# Tuning a helical minibinder against a Limnobacter DUF192 protein

The target is a DUF192 domain-containing protein from Limnobacter, and the starting design is a 67-residue helical minibinder.

Target sequence: MNRPNFQYALIGLLLACTGSANAAGPLNPPLKTVTVTIGKQSIVAEVADTPETRETGLMNRGNLPDNKGMLFVFQDSQPHCMWMKNTPNDLDVAFADAEGQILNVENMKAETLDIHCAKGFSVYALEMRSGWFKDHKVKRGDFMDIKKPR

Starting design: PYLQQFRRFESRLDLTPEIRARMEELYERFRRRFAHAENEEERFAEFEQMMREIQELIREDEELKAQ

Predicted complex (target, then binder):
Amino acid sequence: MNRPNFQYALIGLLLACTGSANAAGPLNPPLKTVTVTIGKQSIVAEVADTPETRETGLMNRGNLPDNKGMLFVFQDSQPHCMWMKNTPNDLDVAFADAEGQILNVENMKAETLDIHCAKGFSVYALEMRSGWFKDHKVKRGDFMDIKKPR
Amino acid sequence: PYLQQFRRFESRLDLTPEIRARMEELYERFRRRFAHAENEEERFAEFEQMMREIQELIREDEELKAQ
């Protein structure tokens, strides 16, 4: 089952050869991803579904590519809130309920203490680069469809 | 129920003692108001009011620290 030492060295070197993990201090390691579909838009989102990953979020990350995001998954349905303390880039967030219906979209300014909350009982929050939801005409009432990884 | 997430935000702030004390009073007041709400619509309205008050306390704390 385990193809250990020789095989791991080759695979490990590929990962270690990126070397970018040391840039500007500790980066958040990549999280598992899912595909999120909103209308015709397809997004690859890292999943933050534990207290630790949700708290870390996109701290110490560079700018997001247009088709990449972070999907926060909460264990309960309530008006969840987010802020941008220690988050270096502006982000937009869409809060969604358990059915994936978008409740509201908020623009969040980098390094601010403004608290941004769902305008309803949310289970999901999708963070994208600033302007993404406006650029793709995504608003309250639209649905996000969350697909298991492929 | 709704209050736990704000305790995490508070733990990441270095609130002045005055604002921290007022924040605790706010949590206790809204805990009672949530318990008196008769339905989810009323509970959500109380949540939104609590949010406005929390945001105001954070702004006041920033002003105190700036002096």

The binder rests its first and third helices on a surface made mostly of loops. From helix 1, Gln5 hydrogen-bonds to the target backbone at Pro79 and Cys81, Phe9 lies against target Trp83 and its neighbours, and Arg12 forms a salt bridge with target Glu55. From helix 3, Phe44 and Phe47 meet target Pro79, while Met51, Gln55, Ile58 and Glu62 follow the target stretch from Leu113 to Cys117.

Every structure here, and every gain, loss or tie in binding, is computed rather than measured. Each candidate adds mutations to the best design so far, called the parent.

## 1. F6W, F9L and F44Y

Binder Phe6 touches target Cys81 and Ile115; Phe9 touches those plus Met82 and Trp83; and Phe44 covers target Pro79, Lys119 and Gly120. Introduce F6W, F9L and F44Y, and what you get is a predicted decline in binding.

Tyr44 adds a hydrogen bond to the backbone of target Ala118, but Trp6 keeps only Ile115 and Leu9 merely grazes Trp83. Looser packing along helix 1 may outweigh the new bond.

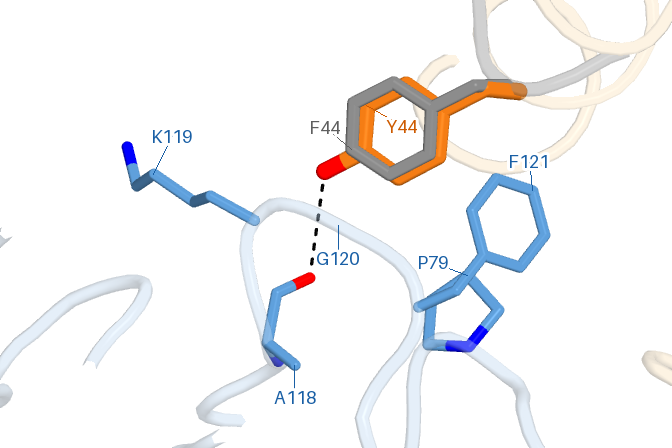
F44Y near target Pro79 and Ala118 to Phe121, with the old side chain gray, the new one orange and target residues blue. Throughout, dashed lines are the polar contacts of just the one model drawn; the description keeps to bonds found in a majority of the models.

## 2. I54L

Binder Ile54, in helix 3, only brushes target Ile115. The I54L variant's predicted affinity rises above the parent's, and it becomes the new parent.

Leu54 settles against Ile115. Leucine branches farther from the backbone than isoleucine, which may help it reach this hydrophobic partner, and it also favors helices. Elsewhere, binder Gln5 gains a hydrogen bond to target Gln78, while binder Tyr2 loses some packing.

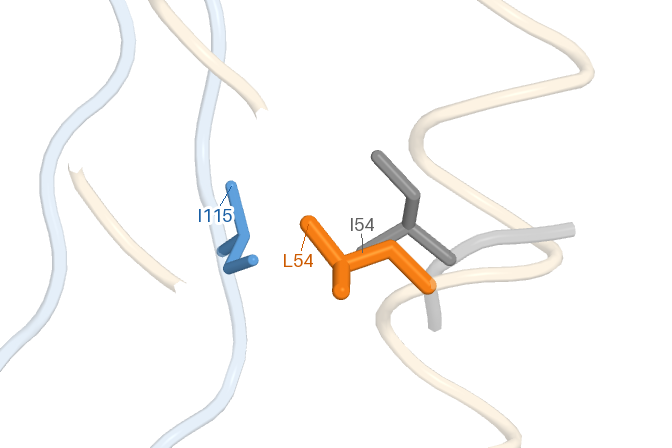
I54L beside target Ile115.

## 3. R12K and M51W

Binder Arg12 pairs with target Glu55, leans on Trp83 and makes a backbone hydrogen bond to Lys85; Met51 lies against target Ile115 and Cys117. The predicted call for R12K with M51W is much weaker binding.

Lys12 preserves the salt bridge but not the backbone bond. Trp51 reaches target Cys81 as well, yet binder Glu40, Leu54 and Glu62 lose their contacts. The bulky ring may be propping helix 3 away from the surface.

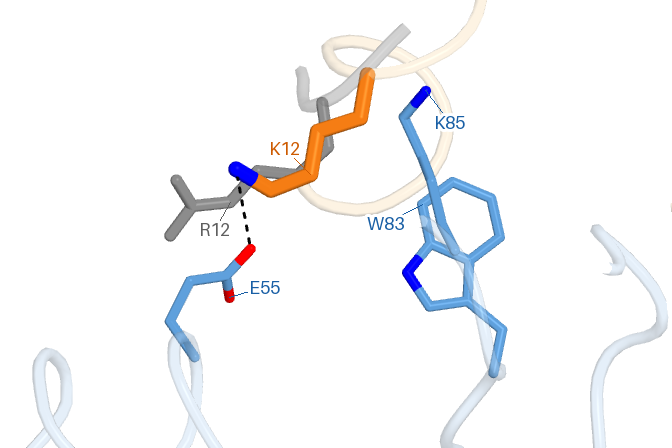
R12K with target Glu55, Trp83 and Lys85.

## 4. F9L

Binder Phe9 spans target Cys81, Met82, Trp83 and Ile115. Judged against the parent, F9L confers diminished binding in the model.

Leu9 holds Trp83 and Ile115 but misses Cys81 and Met82, and binder Gln5 loses its hydrogen bond to target Pro79. This single mutation suggests that hydrophobicity is not enough: the broad, flat ring covers surface that leucine cannot.

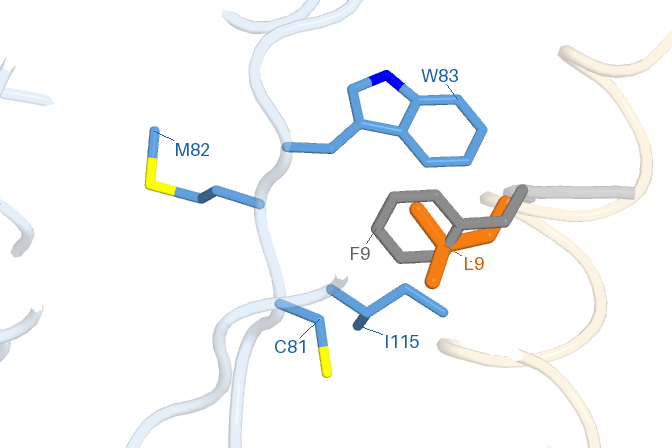
F9L with target Cys81, Met82, Trp83 and Ile115.

## 5. Y2H, F9R and Q55N

Binder Tyr2 rests on target Pro79, Phe9 occupies the patch beside Trp83, and Gln55 touches target Asp114 while hydrogen-bonding to the Ile115 backbone. Introduce Y2H, F9R and Q55N, and predicted binding falls steeply.

The model finds no reliable placement, so new contacts cannot be read. A charge in the hydrophobic patch is a plausible cause, as is asparagine's shorter reach.

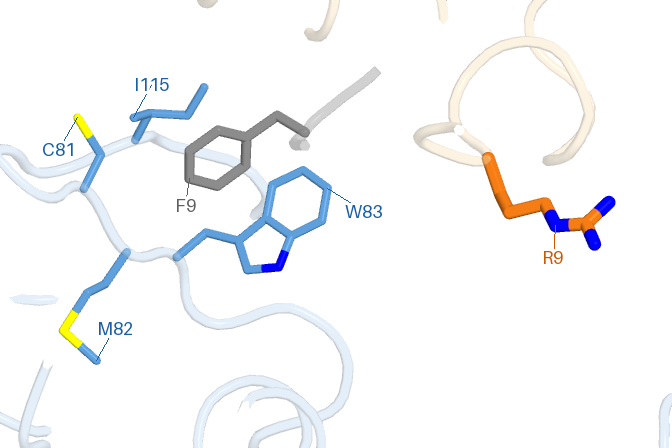
F9R, laid onto the parent's pose, with target Cys81, Met82, Trp83 and Ile115.

## 6. F47H

Binder Phe47 sits among target Pro79, Cys81 and Cys117. The F47H variant's computed affinity sinks far below the parent's.

His47 keeps Pro79 and Cys117 but loses Cys81, and binder Gln5 gives up its hydrogen bond to target Gln78. In this pose, the smaller, polar ring seems to surrender packing without finding a hydrogen-bond partner on the target.

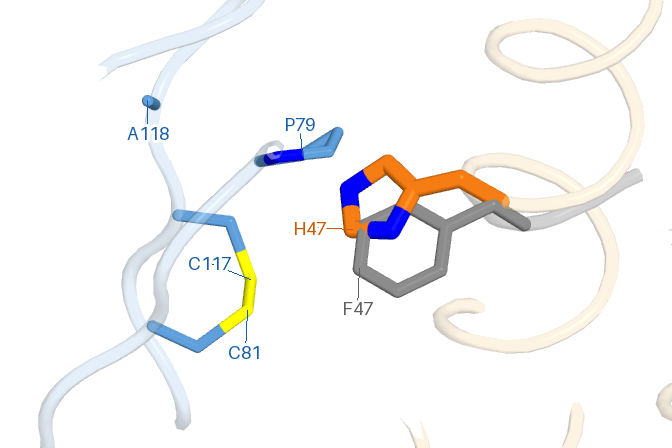
F47H with target Pro79, Cys81, Cys117 and Ala118.

## 7. L13I and Q55E

Binder Leu13, just past helix 1, touches target Trp83, and Gln55 lies against target Asp114 while bonding to the Ile115 backbone. For L13I with Q55E, the call is weaker predicted binding.

Both new residues keep these contacts. However, the binder's new glutamate brings a negative charge close to target Asp114, so repulsion is a likely contributor.

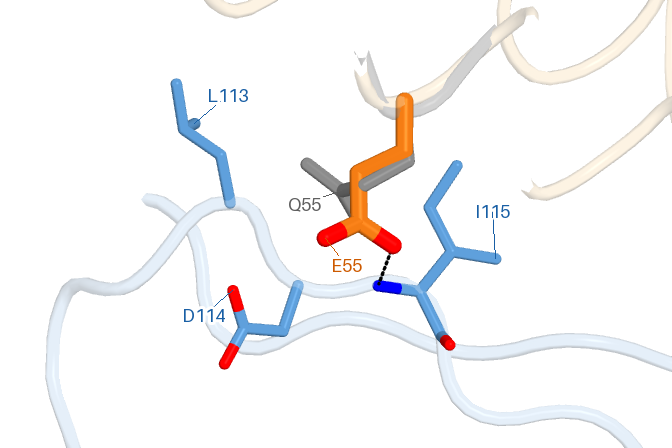
Q55E with target Leu113, Asp114 and Ile115.

## 8. R12A and T16V

Binder Arg12 contacts target Glu55, Trp83 and Lys85, whereas Thr16, in a loop, has no lasting contact. Against the parent, R12A and T16V leave modelled binding about the same, and neither is kept.

Ala12 still touches Trp83, and Val16 stays clear of the target. The lost salt bridge appears dispensable, perhaps because water competes for its charges.

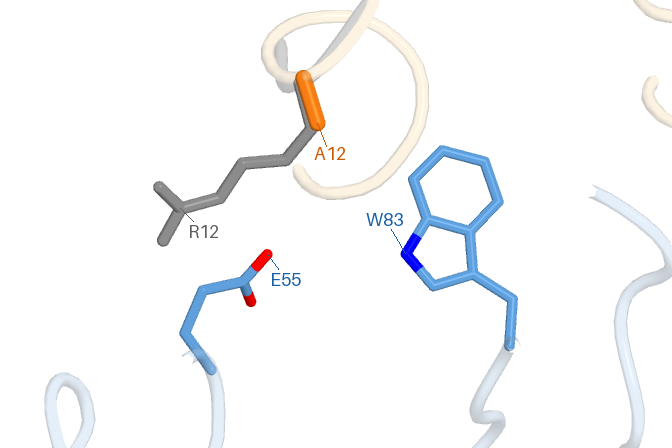
R12A with target Glu55 and Trp83.

## 9. F30Y

Binder Phe30, in helix 2, makes no persistent contact with the target. Introduce F30Y and you get essentially no shift in predicted binding, so the parent stays.

Tyr30 is also off the interface, where its added hydroxyl presumably has little to offer.

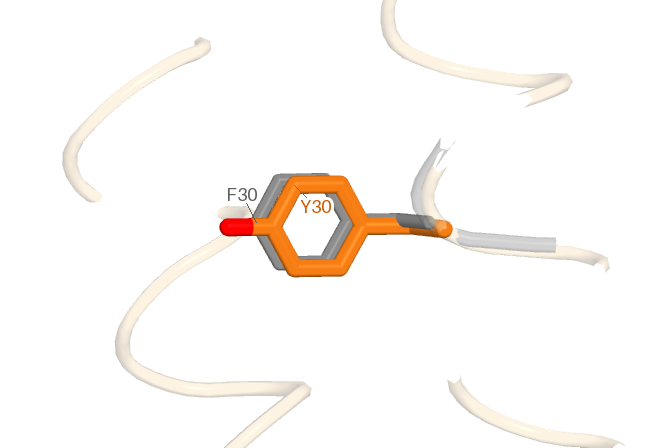
F30Y, with no target residue close enough to draw.

## 10. Q5L, F9I and E62R

Binder Gln5 hydrogen-bonds to target Gln78 and Pro79 and touches His80, Phe9 covers the Trp83 patch, and Glu62 meets target Leu113. With Q5L, F9I and E62R, predicted affinity drops far below the parent's.

No dependable pose emerges. Leucine cannot make glutamine's side-chain hydrogen bonds and isoleucine lacks the ring, so helix 1 may lose two footholds together.

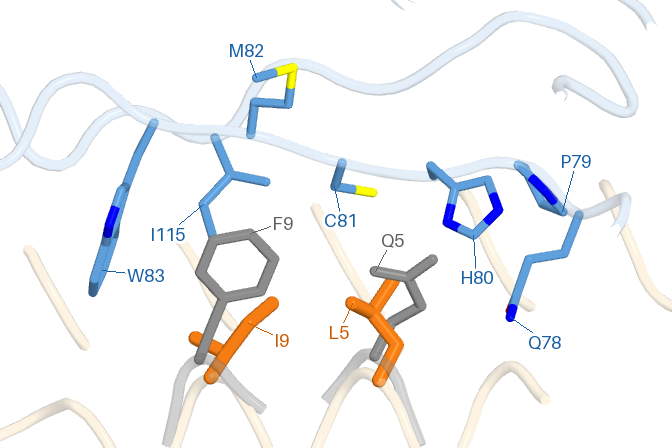
F9I and Q5L, laid onto the parent's pose, with target Gln78 to Trp83 and Ile115.

## 11. R8F and F9I

Binder Arg8 forms a salt bridge with target Glu55, and neighbouring Phe9 spans target Cys81 to Trp83 and Ile115. The computed call for R8F with F9I is weakened binding.

Phe8 rests on Glu55 without complementing its charge. Ile9, like leucine, holds only Trp83 and Ile115. Either loss could explain the decline.

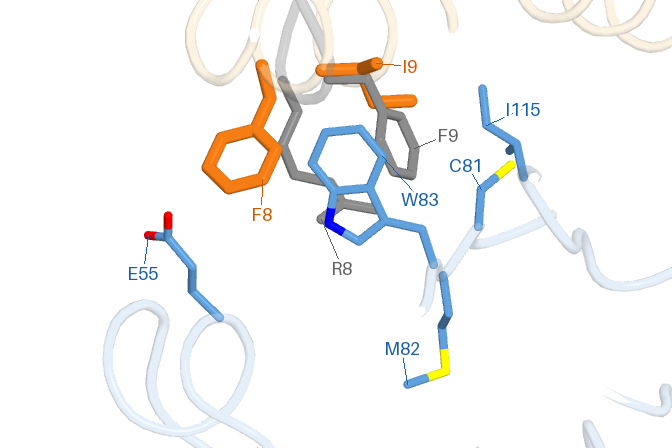
F9I and R8F with target Glu55, Cys81, Met82, Trp83 and Ile115.

## 12. F44M and F47L

Binder Phe44 and Phe47 share target Pro79, with Phe44 extending to Lys119 and Gly120 and Phe47 to Cys81 and Cys117. Judged against the parent, F44M with F47L greatly diminishes predicted binding.

The binder can no longer be placed with confidence. Aromatic rings stack well on proline, and removing both may unseat this end of helix 3.

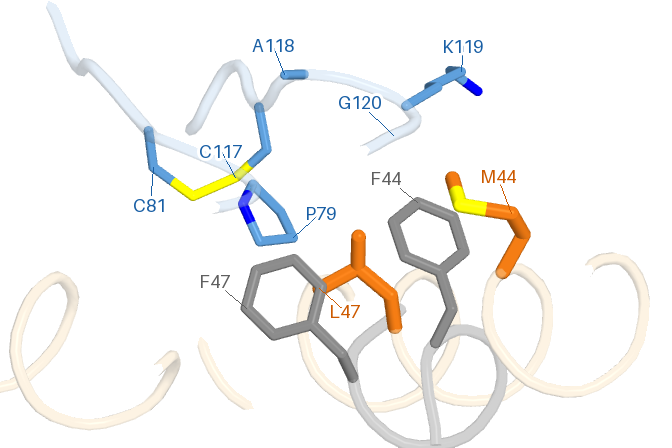
F47L and F44M with target Pro79, Cys81 and Cys117 to Gly120.

## 13. P1N, R8I and F9W

Binder Pro1 skims target Gln78, Arg8 pairs with target Glu55, and Phe9 fills the Trp83 patch. Introduce P1N, R8I and F9W, and the prediction is a large decline.

Asn1 still skims Gln78, Ile8 touches target Tyr8, and Trp9 keeps all of phenylalanine's partners. Both binder salt bridges to Glu55, from positions 8 and 12, disappear. That may matter, though strain from the larger ring cannot be excluded.

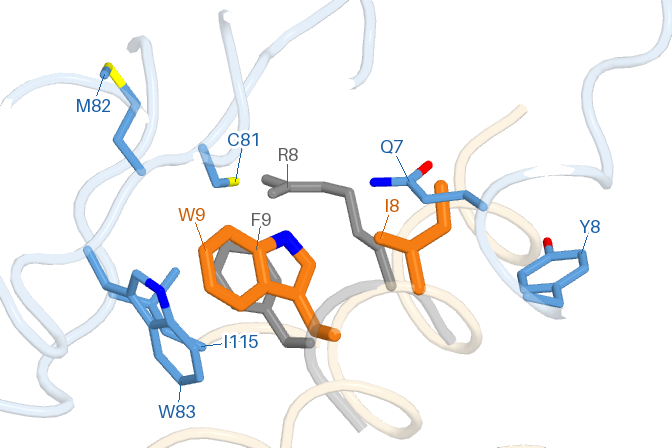
F9W and R8I, with the parent laid onto the new pose, near target Gln7, Tyr8, Cys81 to Trp83 and Ile115.

## 14. F9Y, M51Q and I58L

Binder Phe9 and Met51 both touch target Ile115, with Phe9 also on Cys81 to Trp83 and Met51 on Cys117; Ile58 meets target Leu113. The modelled affinity of the F9Y, M51Q and I58L variant sinks far below the parent's.

The binder shifts. Tyr9 retains only Trp83, Gln51 hydrogen-bonds to the Ile115 backbone, and Leu58 moves onto Ile115. Binder Arg12 and Leu13 leave Trp83. Polar groups may fit poorly in this hydrophobic centre.

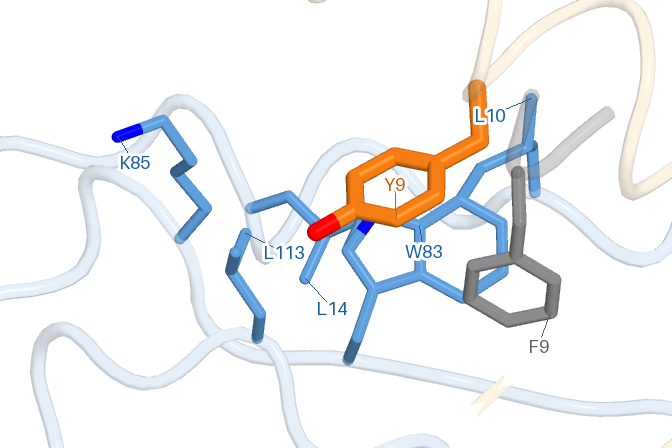
F9Y, with the parent laid onto the new pose, near target Leu10, Leu14, Trp83, Lys85 and Leu113.

## 15. Q4D, R12A and H36A

Binder Gln4 grazes target Gln78, Arg12 contacts target Glu55, Trp83 and Lys85, and His36 in helix 2 has no stable contact. The predicted call for Q4D, R12A and H36A is improved binding, and all three enter the new parent.

Ala12 touches Trp83, while Asp4 and Ala36 stay off the target. Binder Phe44 gains target Phe121, and Phe47 loses Cys117. These contacts do not clearly explain the gain. R12A was part of a neutral candidate earlier, so it cannot simply take the credit.

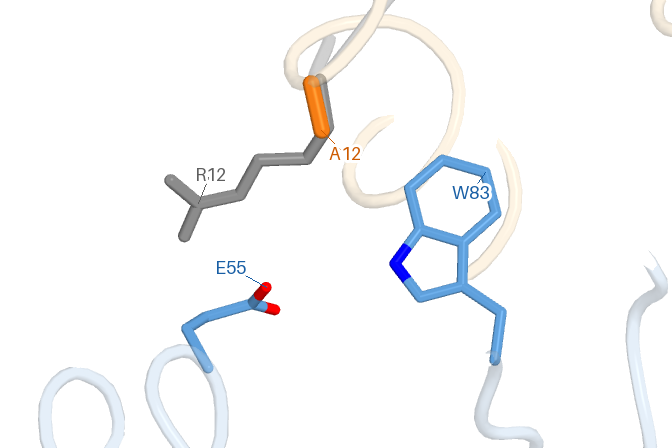
R12A beside target Glu55 and Trp83.

## 16. Q5E, R8N and F9V

In this parent, binder Gln5 hydrogen-bonds to target Gln78, Pro79 and Cys81, Arg8 bonds to target Glu55 and Cys81, and Phe9 covers its usual patch. Against it, Q5E, R8N and F9V confer much weaker computed binding.

Glu5 touches His80 and Cys81 but makes no hydrogen bonds, likely because a carboxylate cannot donate to backbone carbonyls. Asn8 loses contact, and Val9 reaches only Trp83 and Ile115.

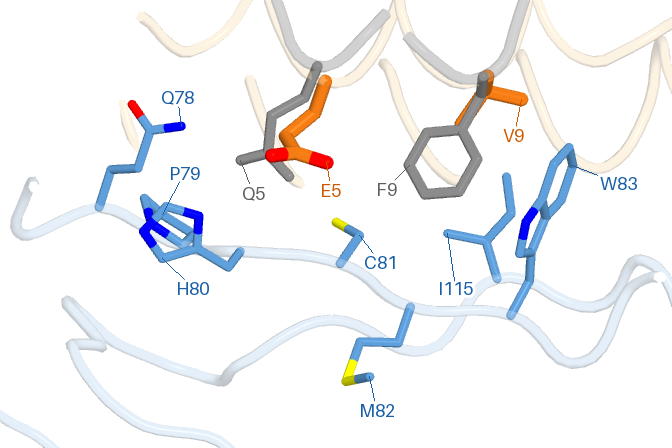
Q5E and F9V with target Gln78 to Trp83 and Ile115.

## 17. F47H and R59N

Binder Phe47 now touches target Pro79 and Cys81, while Arg59 in helix 3 has no regular partner on the target. Introduce F47H and R59N, and what you get is a predicted improvement, so both are kept.

His47 rests on Pro79 and hydrogen-bonds to its backbone; Asn59 stays off the target. Candidate 6 lacked that bond, so histidine may pay off only when its polar ring finds a partner. The different parent or R59N could also be responsible.

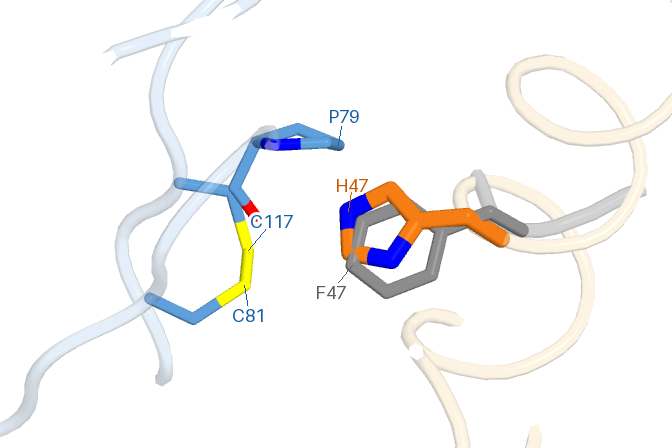
F47H with target Pro79, Cys81 and Cys117.

## The resulting design

Candidate 17 is the overall best, carrying Q4D, R12A, H36A, F47H, I54L and R59N. Its interface is modelled with confidence, and it is predicted to bind far better than the starting design.

Final sequence: PYLDQFRRFESALDLTPEIRARMEELYERFRRRFAAAENEEERFAEHEQMMRELQELINEDEELKAQ

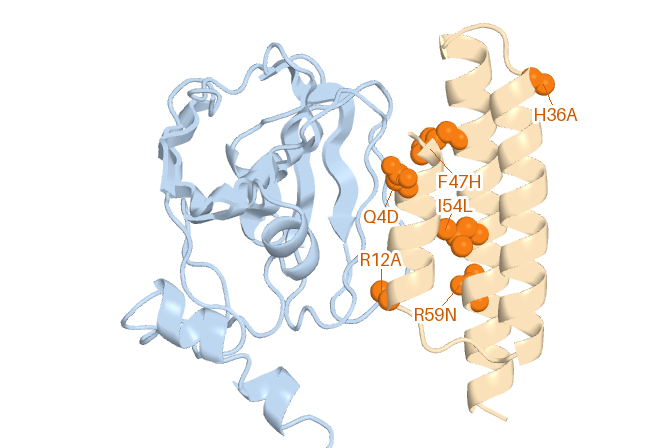
The final complex, with the target pale blue, the binder pale orange and side chains that differ from the start as orange spheres.

## What this target wants

On binder helix 1, the predictions favor phenylalanine at position 9, across target Cys81, Met82, Trp83 and Ile115. Every candidate replacing it fares worse, although only leucine is tested alone. They also favor keeping Gln5 as a hydrogen-bond donor to the target backbone and Arg8 opposite target Glu55, with the caveat that both change only alongside Phe9. Position 12 can be as small as alanine.

On helix 3, they favor rings at positions 44 and 47 around target Pro79, a flexible hydrophobic Met51 and Leu54 against target Ile115, and a neutral Gln55 bonding to the nearby target backbone. Binder Ile58 and Glu62 complete the contact at target Leu113.

The changes to avoid, on these largely combined tests, are shrinking or charging position 9, adding bulk or polarity at 51, putting an acid beside target Asp114, and removing both rings at Pro79. Histidine at 47 is favored only conditionally, in a design where it is modelled with a hydrogen-bond partner.